The target is hydrogenase maturation factor HypA from Aquifex aeolicus.

Target sequence: MHEFSIVQSLLTLIEDYARENNAKSVTKVVVSIGVLSGVEPHLLEMAFNTFKEGTVAEKAELIMEIEKLKIKCMDCGKESEKEELNMLCPGCGSLNTQIISGQDMFLKSLELEVD

Starting antibody Fv, numbered sequentially along each chain: VH: EVQLVQSGAEVKKPGASVKVSCKASGYTFDDDFIHWVRQAPGQGLEWIGGIIPIFDFIKYRRKFQGRVTMTADTSTSTVYMELSSLRSEDTAVYYCTRQSLKNLERGFDYWGQGTLVTVSS VL: DVQVTQSPSSLSASVGDRVTITCRSSQSLTGYFGKQYLSWYLHKPGKAPQLLIYGASNRASGVPDRFSGSGSGTDFTLTISSLQPEDFATYYCLQTYLAPRTFGQGTKVEIK

Here is the predicted structure of the unmutated complex.
């Protein structure tokens, strides 16, 4: 559901980029998926594979890069990549932390085939 | 109880059109990819195309492009497949079937009972 | 289009036999988390197809445990461990990883 709507928007963006660059086709689509983004990779993959047919991205490979939770401790300054999805600083035990990455889903890059 | 109920058998002449309906009972199409599959006598199963009503998304197998139209009426939970310019080789049983968008790996889990379309002079 | 090819096209067997049907895909059907987008169906004349196996190896609800599926990537197998009289039918594999959805050509299992 959510992933299917995202892919419709993504393919519109991809078609706009391809048109602006006079691309013959799109061969690779790289997206970043934060662990806290709420995006399910397997649903995004299947939405992409379903909706891409008949578009400039019809034969494109989707590459999904999972972005881990990274936090900055506002007490000790340490930046940490978290395996557990909590806001605890592993260096000093503070909960006074900010998210640096892992919240968003975004298009990182496209590979285009131009005449 | 989840059911897909199709319209009744049709007899048509070459060059005519046929429109087959598929009504969901016991649920709504909110999360479904509805597919149409046929089997001609002595032949295997052949995918014709599909529709995702909630996204107004429709795809046809290339072989049928230009002769098939799929539509949906979400208010009645009904999808339709219309095949035009009928030929004798279009004689087949036509099935609607569903694929859940939440569980795409589960394949086609519910099937309509089938609609026999006979094309003869 | 992804091509899926079944082998054999037909076979003759007796009640109690072990039956094996293979399905080969022209490209991998493995998605994220290792999910396999291959399913198996049983089809008898006059009836709708029936889902037997999904995700290559998972038995659908109500399907007897004599039916099992295996394989991944491009090579998949349906096994009937002890053929019963009601199992004489045509069996199909279906790939649902990419559009268009494509069926194998079918394997007819006949009584010897």
């Amino acid at each position: 559901m959510h992933e299917f709507s995202i892919v419709q928007s993504l393919l519109t963006l991809i078609e706009d980029y391809a048109r602006e660059n006079n691309a013959k086709s799109v061969t690779k689509v790289v997206v970043s998926i934060g662990v806290l983004s709420g995006v399910e990779p397997h649903l995004l993959e299947m939405a992409f594979n379903t909706f891409k047919e008949g578009t400039v991205a019809e034969k494109a490979e989707l590459i999904m890069e999972i972005e881990k939770l990274k936090i900055k401790c506002m007490d000790c300054g340490k930046e940490s990549e978290k395996e557990e999805l909590n806001m605890l600083c592993p260096g000093c035990g503070s909960l006074n932390t900010q998210i640096i990455s892992g919240q968003d889903m975004f298009l990182k890059s496209l590979e285009l085939e131009v005449d | 109880e989840v059911q897909l109920v199709q319209s009744g058998a049709e007899v048509k002449k070459p060059g005519a059109s046929v429109k087959v309906s598929c009504k969901a009972s016991g649920y709504t199409f909110d999360d479904d990819f509805i597919h149409w599959v046929r089997q001609a006598p002595g032949q295997g199963l052949e995918w014709i195309g599909g529709i995702i009503p909630i996204f107004d998304f429709i795809k046809y197998r290339r072989k049928f492009q230009g002769r098939v139209t799929m539509t949906a009426d979400t208010s009645t939970s009904t999808v339709y497949m219309e095949l035009s310019s009928l030929r004798s080789e279009d004689t087949a049983v036509y099935y609607c079937t569903r694929q859940s968008l939440k569980n795409l790996e589960r394949g086609f889990d519910y099937w309509g009972q089938g609609t026999l379309v006979t094309v003869s002079s | 289009d992804v091509q899926v090819t079944q082998s054999p096209s037909s076979l003759s067997a007796s009640v109690g036999d072990r039956v094996t049907i293979t399905c080969r895909s022209s490209q991998s059907l493995t998605g994220y988390f290792g999910k396999q987008y291959l399913s198996w169906y049983l089809h008898k004349p006059g009836k709708a197809p029936q889902l037997l196996i999904y995700g290559a190896s998972n038995r659908a609800s109500g399907v007897p445990d004599r039916f099992s599926g295996s394989g991944s990537g491009t090579d998949f197998t349906l096994t009937i461990s002890s053929l019963q009289p009601e199992d004489f039918a045509t069996y199909y594999c279906l790939q649902t990883y990419l559009a268009p959805r494509t069926f194998g050509q079918g394997t007819k299992v006949e009584i010897k």

All structures and binding outcomes here are predicted by computation, not measured in a laboratory.

## Candidate 1: light Y97L

Light Tyr97, in CDR-L3, hydrogen-bonds to target Glu45, lies against Glu45 and Met46, and bonds to Asn49 through its backbone. Engineered into the starting design, our first baseline, Y97L is predicted to loosen binding greatly. The variant cannot be placed reliably on HypA, so its contacts are uncertain. Leucine lacks both the ring and the hydroxyl, and either could matter.

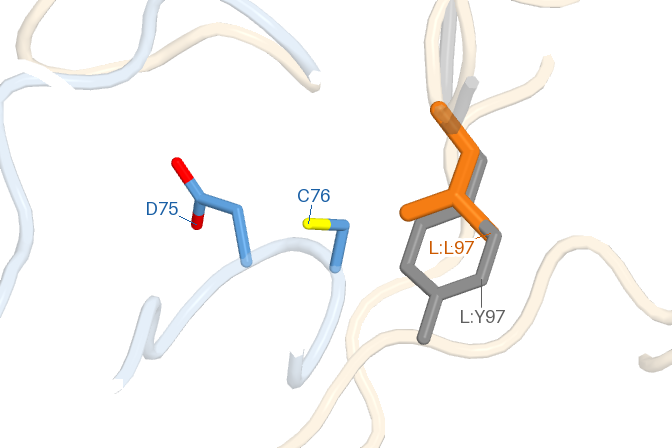
Light Y97L (old side chain gray, new orange) with target Asp75 and Cys76 (blue), the old binder overlaid on the new pose. Here and below, any dashes link polar atoms that lie close in one sampled model; some don't hold up in repeat predictions, and the text doesn't count them.

## Candidate 2: heavy F33Y

Heavy Phe33, in CDR-H1, rests on target Thr50. The computed outcome for F33Y, compared with the baseline, is probably a loss. Tyrosine still meets Thr50, but its hydroxyl finds no bonding partner on the target and may be costly to bury. Phenylalanine stays.

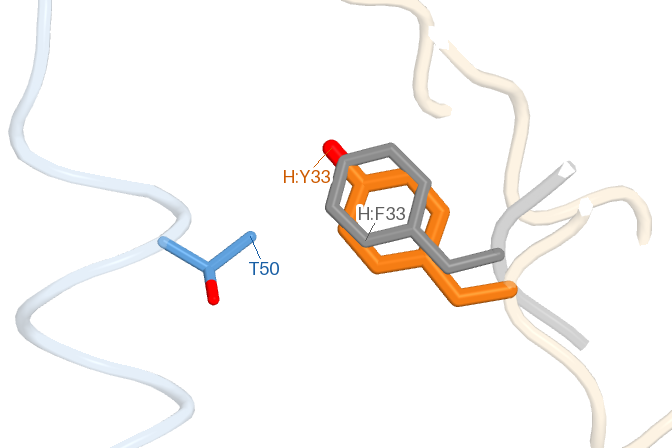
Heavy F33Y beside target Thr50.

## Candidate 3: heavy F55M and F57W

In CDR-H2, heavy Phe55 touches target Met1 and Phe4, while heavy Phe57 touches target Thr50 and Phe51. F55M with F57W versus the baseline: much stronger predicted binding. Both changes are carried forward.

Heavy Met55 keeps only target Phe4, but heavy Trp57 reaches Phe4, Val7 and Gln8 on one target helix and Phe51 on another. The larger ring plausibly fills the space between them, though neither change can be credited alone.

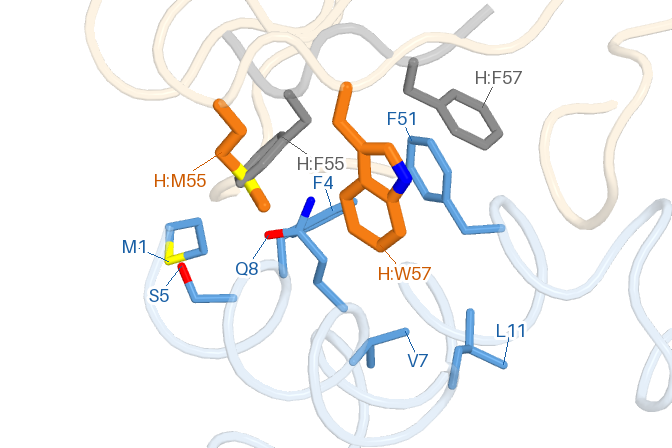
Heavy F55M and F57W with target Met1, Phe4, Ser5, Val7, Gln8, Leu11 and Phe51.

## Candidate 4: light Y97K and L98G

Light Tyr97 engages target Glu45 and Met46, and its neighbor light Leu98 leans on target Asn49. Next to the baseline, the Y97K and L98G variant is expected to bind far worse, and it is dropped. No dependable bound arrangement emerges. A lysine might seem a natural partner for Glu45, but this pair also removes packing surface, and glycine may slacken the loop.

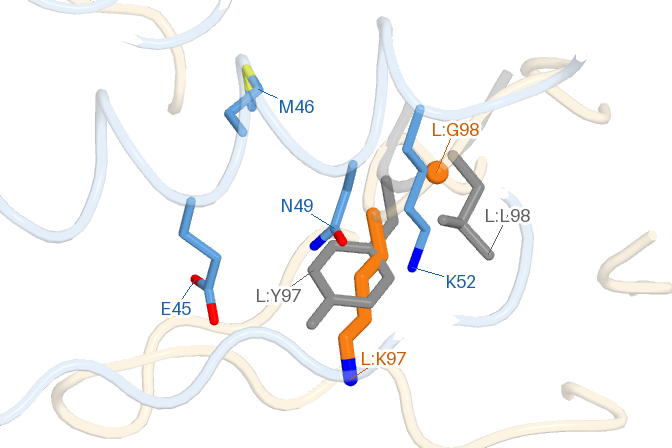
Light Y97K and L98G with target Glu45, Met46, Asn49 and Lys52.

## Candidate 5: heavy M55D

Heavy Met55 sits against target Phe4. Introducing M55D increases predicted affinity, making this the baseline. Aspartate hydrogen-bonds to the backbone of target Met1, while heavy Phe33 shifts from target Thr50 and Phe51 to Phe4. A short carboxylate likely suits the target's amino terminus, where the backbone offers hydrogen-bond donors.

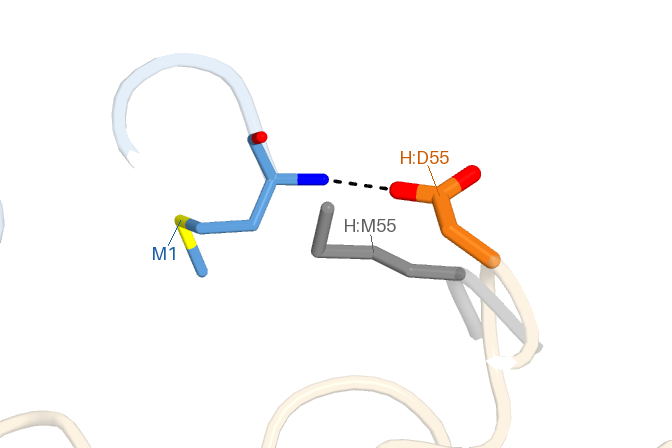
Heavy M55D beside target Met1, with the old binder overlaid on the new pose.

## Candidate 6: light Y97L

Y97L returns on the updated baseline, where light Tyr97 still bonds to target Glu45 and Asn49. The variant loses a great deal of modelled affinity, so tyrosine stays.

This time the contacts are interpretable. Leucine keeps the backbone bond to Asn49 but neither bonds to nor touches Glu45, suggesting that the tyrosine side chain anchors this helix. Elsewhere, heavy Arg62 loses its salt bridges to target Glu53 and Glu58.

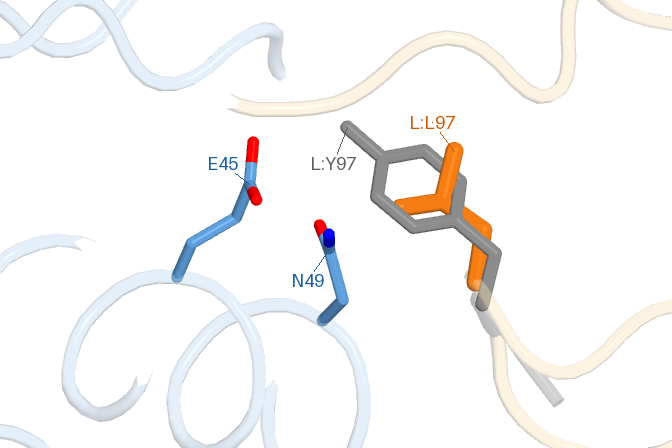
Light Y97L with target Glu45 and Asn49.

## Candidate 7: light F33E

Light Phe33, in CDR-L1, lies against target His42. Built into the baseline, F33E is predicted to tighten binding, and it is kept. Glutamate preserves that contact and adds a hydrogen bond, while light Lys35 also settles against His42. A polar neighbor may suit this histidine better than a purely hydrophobic ring does.

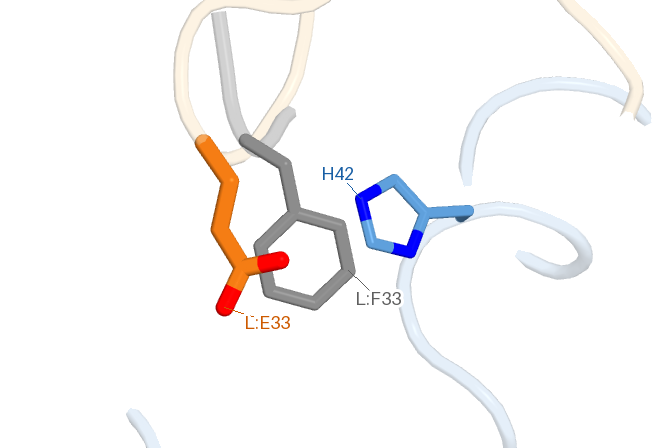
Light F33E beside target His42.

## Candidate 8: light P100Y

Light Pro100, in CDR-L3, only grazes target Glu53. The predicted outcome for P100Y against the baseline is a large loss, so proline remains.

Tyrosine contacts Glu53 and hydrogen-bonds to it, but heavy Lys59 loses its bond to that residue's backbone, and heavy Trp57 leaves target Gln8. The bulky ring may displace its neighbors, or the loop may need proline's rigidity. A new bond has to be weighed against what it disturbs.

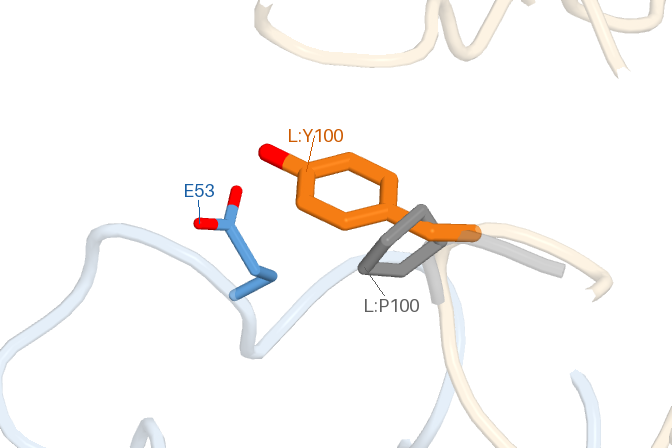
Light P100Y beside target Glu53.

## Candidate 9: light Y32S and K35R

In CDR-L1, light Tyr32 covers target Pro41, His42, Met64 and Ile66, and its backbone bonds to Glu45. Light Lys35 touches target His42. Y32S with K35R versus the baseline: much weaker computed binding. Neither is kept.

Arginine retains His42 and serine adds a bond to Glu45, but serine cannot cover that largely hydrophobic patch. Light Glu33 also lets go of His42. The missing ring is a likely cause, although the pairing leaves this unproven.

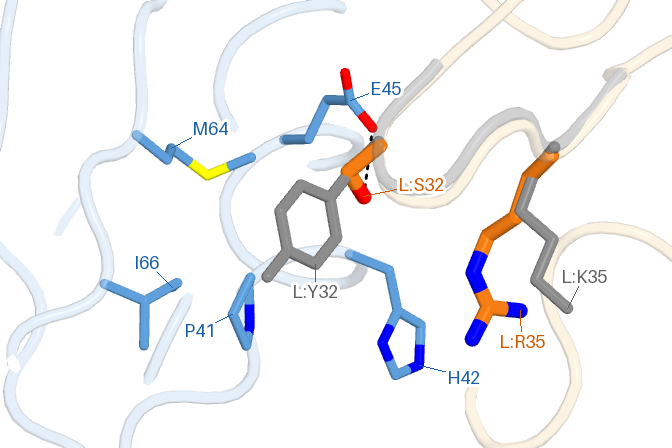
Light Y32S and K35R with target Pro41, His42, Glu45, Met64 and Ile66.

## Candidate 10: heavy D55F

Heavy Asp55 bonds to the backbone of target Met1, and D55F restores the starting residue. Next to the baseline, this variant is predicted to bind worse, so aspartate stays. Phenylalanine touches Met1 but cannot make the hydrogen bond, which supports the idea that polar contact is worth more here than hydrophobic bulk.

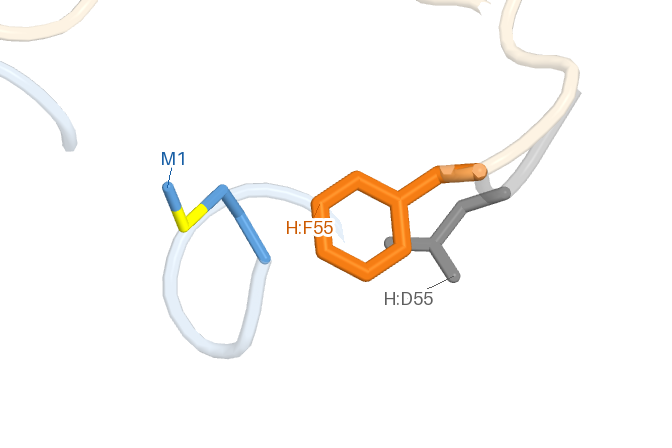
Heavy D55F beside target Met1.

## Candidate 11: heavy W57H and light R101G

Heavy Trp57 now lies along target Phe4, Ser5 and Gln8, and light Arg101, in CDR-L3, hydrogen-bonds to target Thr50. Introducing W57H and R101G decreases modelled affinity, and the baseline stands.

Histidine touches target Phe4 and Phe51 and bonds to Ser5, but misses Gln8. Glycine makes no lasting target contact. The smaller ring, the lost Thr50 bond or both could be responsible.

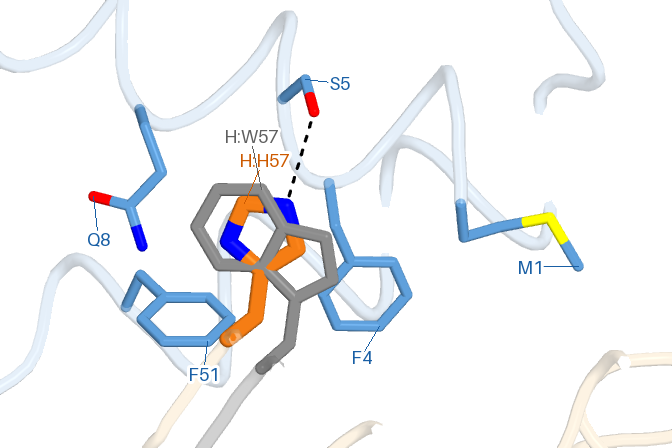
Heavy W57H with target Met1, Phe4, Ser5, Gln8 and Phe51.

## Candidate 12: heavy W57L and light Y32P

Heavy Trp57 covers target Phe4, Ser5 and Gln8, while light Tyr32 covers target Pro41, His42, Met64 and Ile66. The W57L and Y32P variant loses predicted affinity relative to the baseline and is set aside.

Leucine meets target Phe4, Gln8 and Phe51. Proline sits on target His42, Glu45 and Met46, leaving the strand residues Met64 and Ile66 behind. Reduced aromatic coverage may explain the loss, but the two changes cannot be separated.

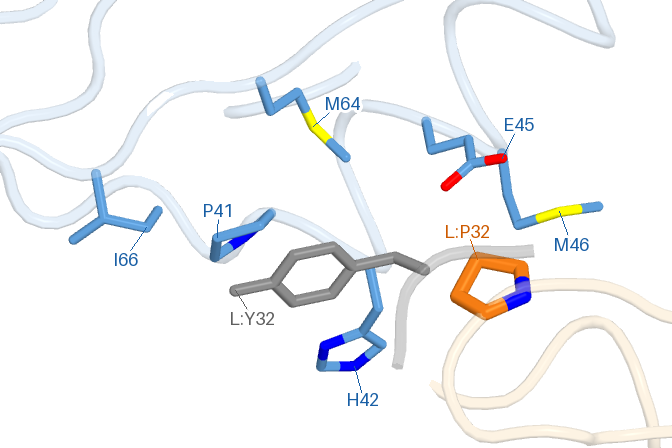
Light Y32P with target Pro41, His42, Glu45, Met46, Met64 and Ile66.

## Candidate 13: light E33H

Light Glu33 touches and hydrogen-bonds to target His42. Engineered into the baseline, E33H is expected to roughly preserve binding, and glutamate is retained. The new histidine hardly reaches His42, so that hydrogen bond appears dispensable. Glutamate's advantage over phenylalanine may owe more to polarity in general.

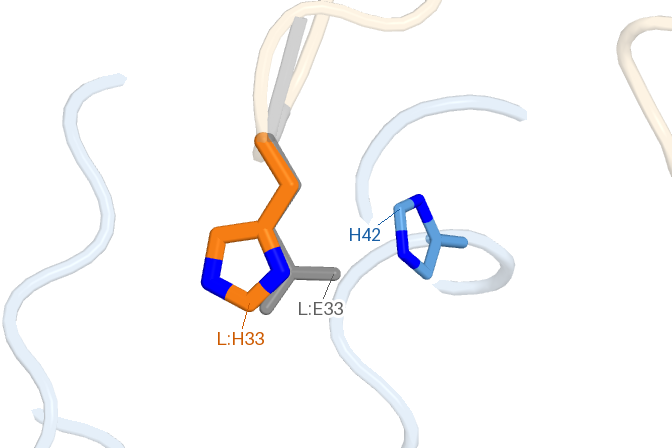
Light E33H beside target His42.

## Candidate 14: heavy D55M and W57Q

Heavy Asp55 holds the backbone of target Met1, and heavy Trp57 rests on target Phe4, Ser5 and Gln8. The computed outcome for D55M with W57Q is about even with the baseline, which stays.

Methionine touches target His2 and Phe4, while glutamine touches Phe4 and hydrogen-bonds to Gln8. Since methionine earlier trailed aspartate, glutamine may be compensating. Heavy position 57 apparently can do without a large ring in this setting.

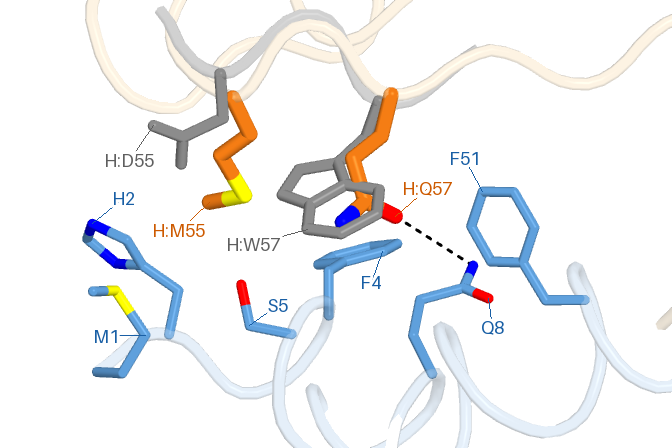
Heavy D55M and W57Q with target Met1, His2, Phe4, Ser5, Gln8 and Phe51.

## Candidate 15: heavy K59H

Heavy Lys59, in CDR-H2, touches target Thr50 and holds Glu53 through a salt bridge and a bond to its backbone. K59H versus the baseline: roughly equivalent predicted binding, so lysine remains. Histidine keeps Thr50 and hydrogen-bonds to Glu53, while heavy Arg62 also loses its salt bridge there. A hydrogen bond may be enough at this site.

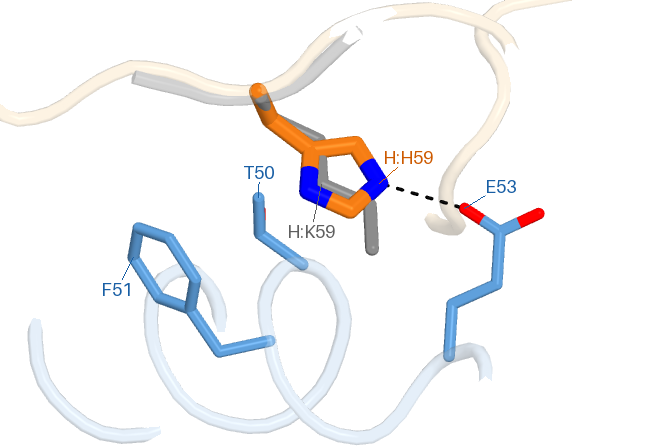
Heavy K59H with target Thr50, Phe51 and Glu53.

## The resulting design

The best design overall is candidate 7, carrying heavy F55D, heavy F57W and light F33E. It is predicted to bind far better than the start, with a confidently modelled interface.

Final sequence: VH: EVQLVQSGAEVKKPGASVKVSCKASGYTFDDDFIHWVRQAPGQGLEWIGGIIPIDDWIKYRRKFQGRVTMTADTSTSTVYMELSSLRSEDTAVYYCTRQSLKNLERGFDYWGQGTLVTVSS VL: DVQVTQSPSSLSASVGDRVTITCRSSQSLTGYEGKQYLSWYLHKPGKAPQLLIYGASNRASGVPDRFSGSGSGTDFTLTISSLQPEDFATYYCLQTYLAPRTFGQGTKVEIK

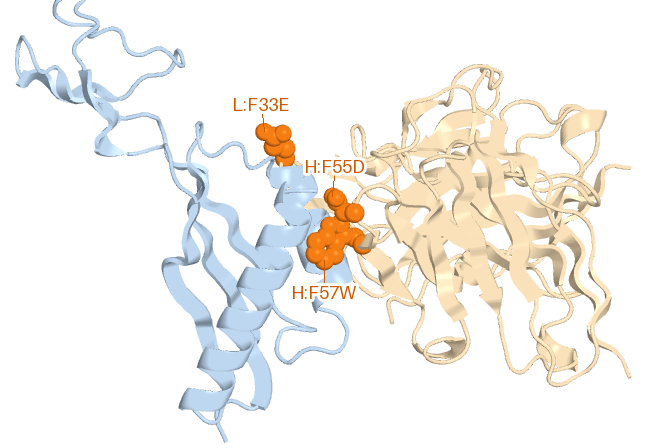
The whole final complex, with HypA pale blue, the binder pale orange and the side chains that differ from the start as orange spheres.

## What HypA wants from a binder

The predictions favor aromatic anchors around the target helix that runs from Pro41 to Lys52. The clearest is light Tyr97 against target Glu45. Light Tyr32, spanning that helix and target Met64 and Ile66, also looks important, though it is changed only in pairs.

At the target's amino terminus, they favor aspartate at heavy 55 and tryptophan at heavy 57, with methionine and glutamine together a comparable alternative. Light 33, beside target His42, does best with a polar residue, either glutamate or histidine. Heavy 59 accepts lysine or histidine as a partner for target Glu53.

The predictions argue against replacing either light-chain anchor, putting tyrosine in place of light Pro100, and probably adding a hydroxyl to heavy Phe33. Glycine at light 98 or 101 also warrants caution, since each appears only in a pair with weaker predicted binding.